User: The target is the nucleotide exchange factor GrpE from an unclassified Planktothrix, possibly just one domain of it.

Target sequence: MLSNILIKRQVTPIELEGNQPDFELCKVVDREIKPDQSPQTITKVVRQGFRVNNKLLRPIEVITSKLE

Starting minibinder: NRRRRIVKKTIKTAERLAVKIDEMGNEGGHAFLFALILVPLLELKKALKKGKYKDAEEIVEEIKEIKGKLSPKVANKIKKKVEKIEKLVEKLVN

Folding the sequences together gives this model.
Amino acid sequence: MLSNILIKRQVTPIELEGNQPDFELCKVVDREIKPDQSPQTITKVVRQGFRVNNKLLRPIEVITSKLE
Amino acid sequence: NRRRRIVKKTIKTAERLAVKIDEMGNEGGHAFLFALILVPLLELKKALKKGKYKDAEEIVEEIKEIKGKLSPKVANKIKKKVEKIEKLVEKLVN
Repeated sequence: MLSNILIKRQVTPIELEGNQPDFELCKVVDREIKPDQSPQTITKVVRQGFRVNNKLLRPIEVITSKLE
Repeated sequence: NRRRRIVKKTIKTAERLAVKIDEMGNEGGHAFLFALILVPLLELKKALKKGKYKDAEEIVEEIKEIKGKLSPKVANKIKKKVEKIEKLVEKLVN
């Protein structure tokens, strides 16, 4: 029932493309040290983001890497 | 048992709230805020089914914040269901 209402109102999850945060679609909620890979790489999706039609409703919440 | 019954009642109330929101359409020009409430309602249902009651409590606080952005007349139409959800979730956390 809830899922059908979301579909009916054109509320859809945001799909990530690649492993780099698009800061228009993502909110960084934490960073973790990964000295053996490029910084600002998404290491975890904490919470789904959503759109209504083509408008941002809620960003994807992510954890990203840092060197130190 | 009692916890299972409270979970079922909370989920039913969340689904009835979603139906009420859907029936209101763009009432008060709030279609965006209504869509914004529907997402945490879905997440609330998922958290309750997984027994993650502290997550459910945080989600209820988000729903209350979004409700506070609605006009008073529109907010009043969903007030009782939001309060019922809050009370039921408090019983699950304690």

Expert: Every structure and outcome here is a computed prediction about the interface, and none is an experimental measurement.

User: The first variant is L41A+E62L. Binder Leu41, in helix 2, grazes target Leu2, and Glu62, in helix 3, forms a salt bridge with target Arg47. How does it compare with the start?

Expert: The calculation disfavors it, so the start remains the incumbent, the best design so far. The variant has no reliable placement on the target. Leucine cannot keep the salt bridge, and alanine may loosen the binder's own packing, but the two effects cannot be separated.

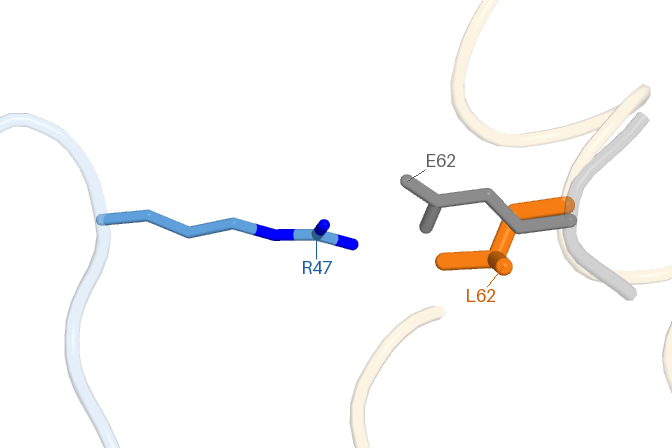
E62L near target Arg47, with the old side chain gray, the new one orange and target residues blue. The close-ups each come from a single predicted structure, whose polar contacts are dashed; the text goes by what most predictions agree on, which may be fewer bonds.

User: What about E43F+K54E? Binder Glu43, in helix 2, pairs with target Arg47 and Arg58, while Lys54, in helix 3, has no lasting target contact.

Expert: This pair is predicted to destabilize the complex greatly and is dropped. The binding arrangement becomes uncertain. Losing the acid beside the arginines could matter, as could reversing the charge at 54.

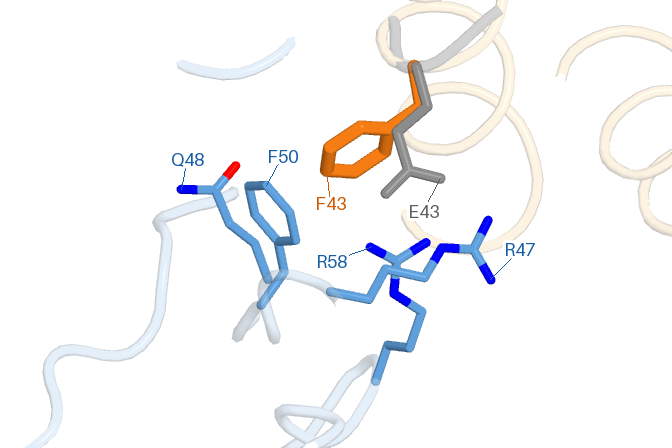
E43F laid onto the earlier design's pose, with target Arg47, Gln48, Phe50 and Arg58.

User: Next is F34W+E62Q. Binder Phe34, in helix 2, makes no consistent target contact, and Glu62 has its bridge to target Arg47.

Expert: It is strongly disfavored, and the start stands. No dependable pose emerges. Glutamine gives up the charge, while tryptophan might crowd the binder's fold, so neither can be singled out.

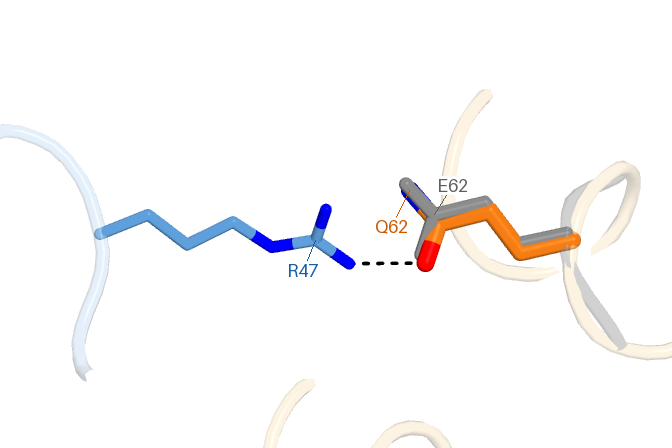
E62Q beside target Arg47.

User: And E43Q alone, at the binder glutamate that bridges to target Arg47 and Arg58?

Expert: The calculation heavily disfavors it, so Glu43 stays. Again the binder finds no clear position. Glutamine is nearly the same shape but neutral, which suggests that the starting design depends on this charge.

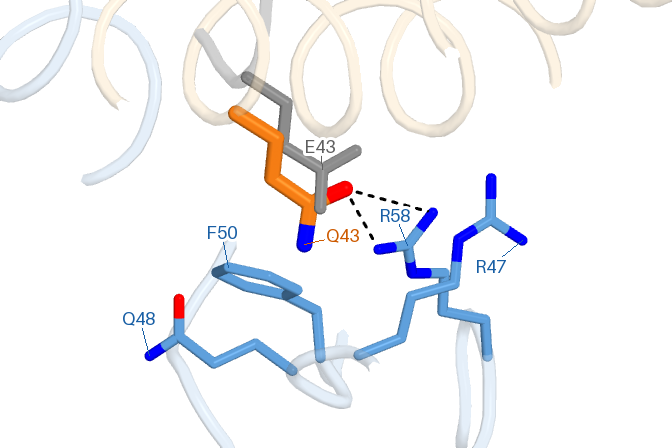
E43Q with target Arg47, Gln48, Phe50 and Arg58.

User: A35L+P40W alters helix 2. Binder Ala35 rests against target Val52 and Leu57, and Pro40 has no steady partner on the target.

Expert: Together they are predicted to stabilize the complex, and this variant becomes the incumbent. Leu35 keeps the old contacts and extends to target Arg9 and Val11, while Trp40 lies against target Arg47 and Arg58. The larger side chains probably fill open space, and removing proline may regularize the helix, though the credit cannot be divided.

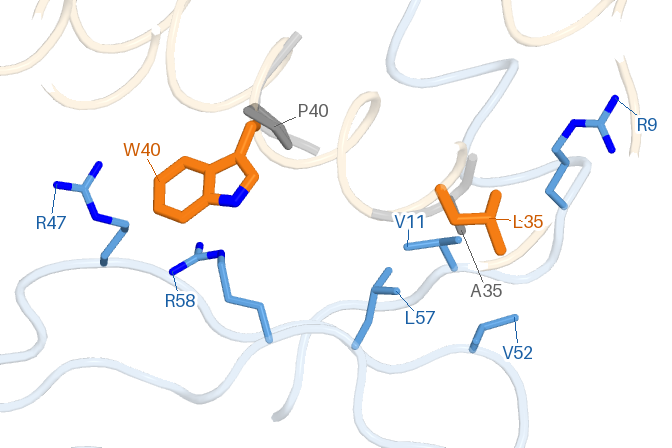
A35L+P40W among target Arg9, Val11, Arg47, Val52, Leu57 and Arg58.

User: What does W40E do, replacing the binder tryptophan that lies against target Arg47 and Arg58?

Expert: It is disfavored, and Trp40 is kept. Glu40 does form salt bridges with both arginines. A broad aromatic ring can cover their flat, charged ends and their carbon chains, which seems to be worth more here than added ion pairs.

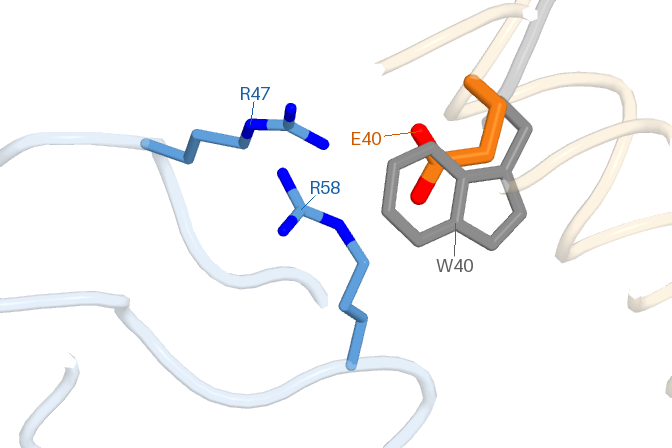
W40E facing target Arg47 and Arg58.

User: Consider D22E, in helix 1. Binder Asp22 touches target Ile5, forms salt bridges with target Lys8 and Arg9, and has a backbone hydrogen bond with Arg9.

Expert: Predicted stability falls, leaving the incumbent in place. Glu22 retains Ile5 and the Arg9 bridge but loses the Lys8 bridge and the hydrogen bond. The extra methylene probably carries the acid past its best position.

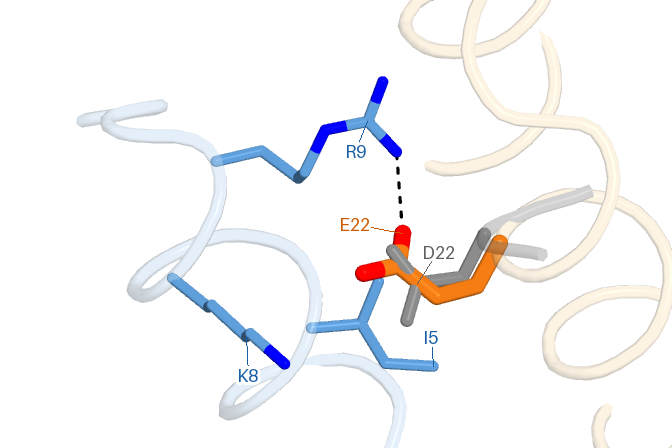
D22E with target Ile5, Lys8 and Arg9.

User: Now E43F comes by itself. In the incumbent, binder Glu43 simply leans against target Arg47.

Expert: The calculation favors it, and Phe43 is carried forward. The ring contacts target Arg47, Gln48, Phe50 and Arg58, although Trp40 loses touch with Arg58. Glu43 has no salt bridges to give up in this background, so the wider packing probably comes cheaply. The earlier E43F variant differs in lacking Leu35 and Trp40 and in carrying K54E.

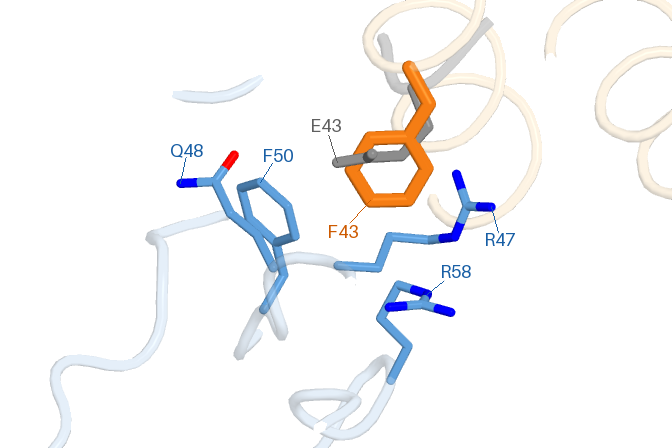
E43F among target Arg47, Gln48, Phe50 and Arg58.

User: How about L41F, where the binder's leucine only brushes target Leu2?

Expert: A large destabilization is predicted, so Leu41 remains. The variant cannot be placed with confidence. Such a faint contact does not explain this, but the ring may fit poorly between the binder's own helices.

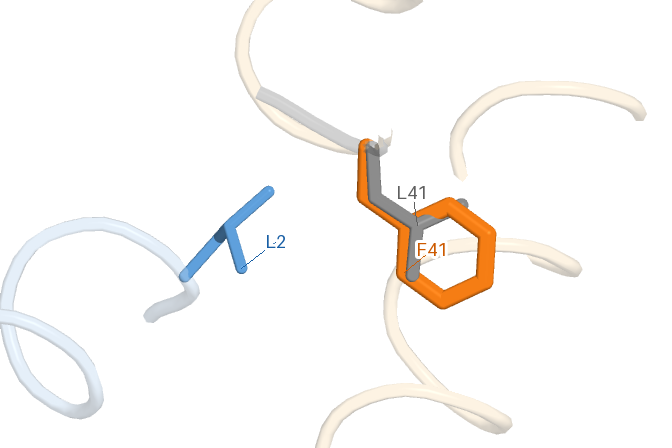
L41F laid onto the earlier design's pose, near target Leu2.

User: Take A31E+W40E. Binder Ala31, in helix 2, has no regular target contact, and Trp40 now rests on target Arg47.

Expert: This combination is strongly disfavored and set aside. Its pose is unresolved. W40E is a plausible cause, given its earlier showing alone, but A31E may contribute.

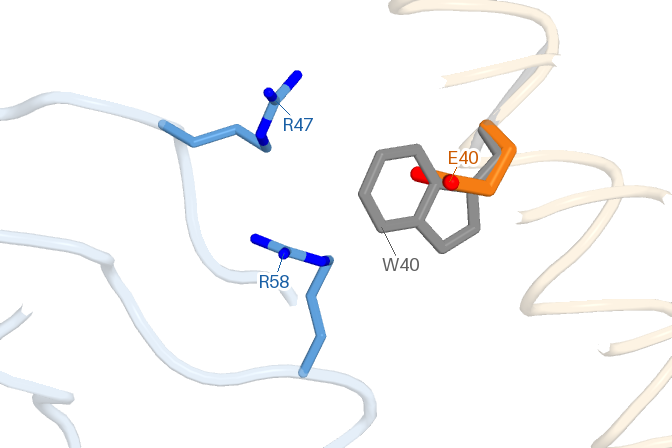
W40E laid onto the earlier design's pose, with target Arg47 and Arg58.

User: What happens with K45Y? Binder Lys45, in helix 2, currently holds no steady contact with the target.

Expert: It is predicted to destabilize the complex and is not kept. Tyr45 just reaches target Leu2, while binder Glu15, Leu38 and Leu42 lose their contacts with that residue and Ala18 and Leu41 gain them. The ring may shift the packing around Leu2 unhelpfully in this background.

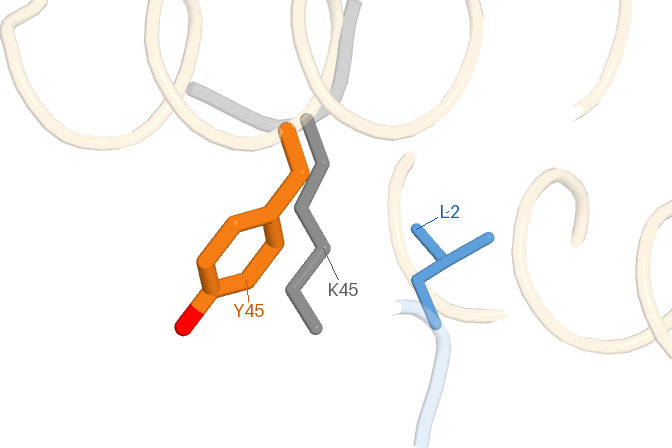
K45Y near target Leu2.

User: Then comes A31E+F43D. Binder Ala31 lacks a target partner, and Phe43 sits against target Arg47, Gln48, Phe50 and Arg58.

Expert: This variant is favored and takes over as the incumbent. Glu31 forms a salt bridge with target Arg9, and Asp43 with target Arg47 and Arg58. Binder Leu36, Val39 and Trp40 also gain contact with Arg58. Both acids complement a positive surface, and the short aspartate may let Arg58 settle against the helix, but neither replacement is isolated.

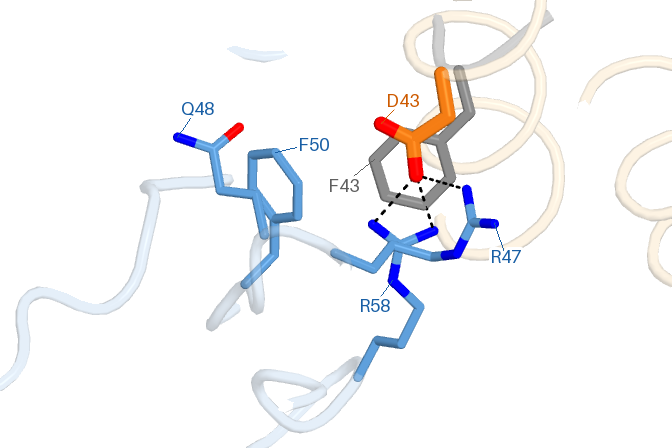
F43D with target Arg47, Gln48, Phe50 and Arg58.

User: How does L36V fare? Binder Leu36, in helix 2, nestles against target Leu57 and Arg58.

Expert: The calculation disfavors it, and Leu36 stays. Val36 only skims Leu57 and misses Arg58. It is probably too short, and valine is also less suited to a helix.

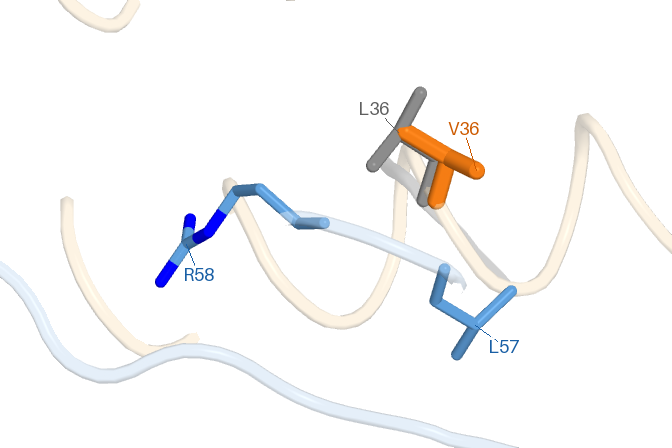
L36V beside target Leu57 and Arg58.

User: And K45I, now that binder Lys45 lightly touches target Leu2?

Expert: The prediction is essentially unchanged, so the incumbent holds. Ile45 makes the same marginal contact, and hydrogen bonds from binder Glu15 and Lys46 to the target disappear. A hydrophobic side chain seems to have little to bury here.

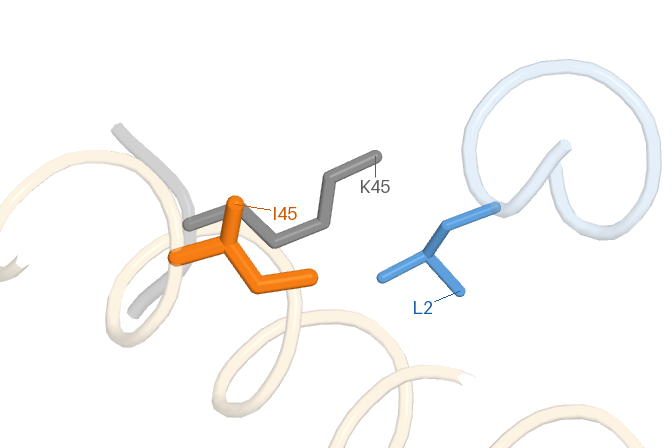
K45I near target Leu2.

User: What of E15I? Binder Glu15, in helix 1, hydrogen bonds to the backbone of target Leu2.

Expert: It is neither favored nor disfavored, and is not adopted. Ile15 gives up the hydrogen bond and meets target Met1, which binder Val19 stops touching. The exchange of contacts appears roughly even.

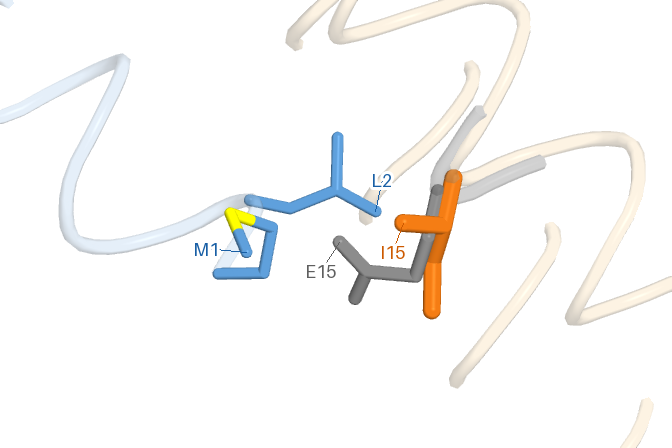
E15I with target Met1 and Leu2.

User: Next is K45Y+I59V. Binder Lys45 grazes target Leu2, and Ile59, in helix 3, grazes target Arg47.

Expert: Predicted stability is about level, and the incumbent is retained. Tyr45 has no persistent target contact, Val59 still brushes Arg47, and binder Asp55 loses its bridge to that arginine. Both replacements seem peripheral. Either the changed background or Val59 could explain why tyrosine carries no clear penalty here.

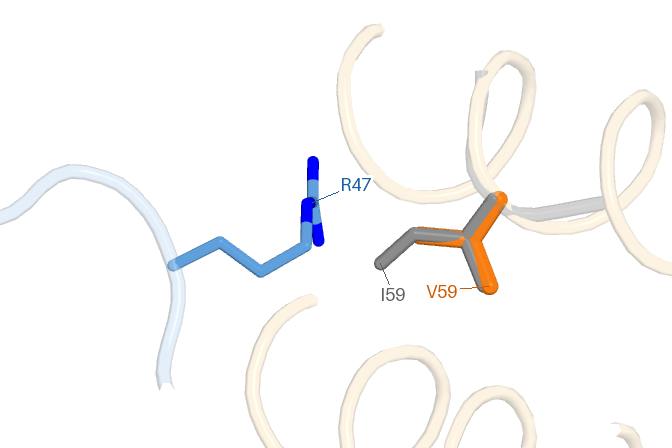
I59V near target Arg47.

User: What about F32E? Binder Phe32, in helix 2, lies across target Val52, Lys55 and Leu57.

Expert: The calculation finds little difference, so Phe32 stays. Glu32 loses that packing but forms a salt bridge with target Lys55, which plausibly compensates.

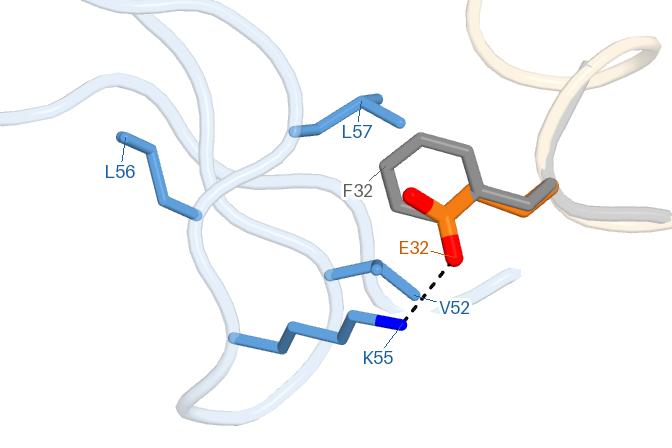
F32E with target Val52, Lys55, Leu56 and Leu57.

User: And I59G, removing the binder side chain that just reaches target Arg47?

Expert: This comes out about equal to the incumbent and is not carried forward. Gly59 has no stable target contact, and binder Glu58 takes over Asp55's salt bridge to Arg47. The isoleucine apparently adds little to the interface.

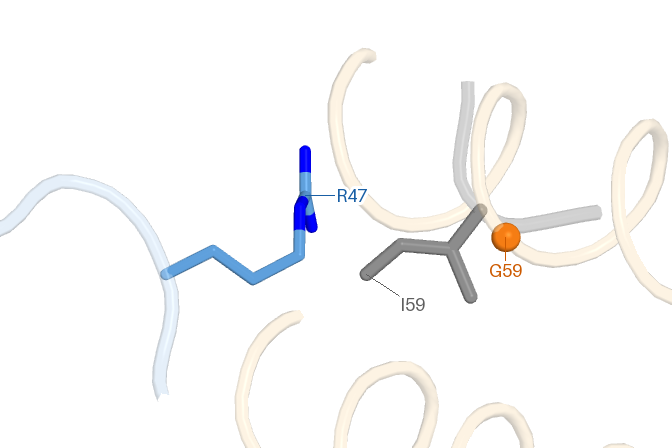
I59G near target Arg47.

User: Which design is best overall?

Expert: The one carrying A31E+A35L+P40W+E43D relative to the start. The calculation favors it by a wide margin over the starting design and predicts its interface with confidence.

Final sequence: NRRRRIVKKTIKTAERLAVKIDEMGNEGGHEFLFLLILVWLLDLKKALKKGKYKDAEEIVEEIKEIKGKLSPKVANKIKKKVEKIEKLVEKLVN

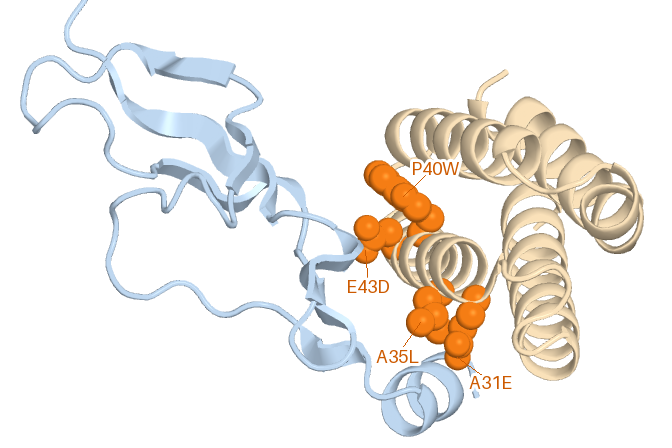
The whole final complex, with the target pale blue, the binder pale orange and side chains that differ from the start as orange spheres.

User: What does this target want from a binder?

Expert: The predictions favor a hydrophobic helix face bordered by well-placed acids. Binder helix 2 carries most of the interface. Leu35 and Leu36 meet the target strands around Val52 and Leu57, Val39 meets target Phe50, and Leu38 and Leu42 sit against the target helix at Leu6. Position 36 prefers leucine's reach to valine's, and the gain with Leu35 comes jointly with Trp40.

At target Arg47 and Arg58, the favored arrangement is tryptophan at binder position 40 with aspartate at 43. Phenylalanine can also serve at 43 once Leu35 and Trp40 are present. At target Lys8 and Arg9, the short Asp22 is preferred, and Glu31 adds a bridge to Arg9, though its benefit is seen only alongside Asp43.

Binder positions 15, 32 and 59 tolerate the replacements tried, and 45 gains nothing from them. The predictions argue against glutamate at 22 or 40, valine at 36, phenylalanine at 41 and, in the starting background, glutamine at 43. Both variants lacking Glu62 are disfavored too, though each carries another replacement. A new salt bridge alone is no assurance of a better predicted complex, especially when it costs good packing.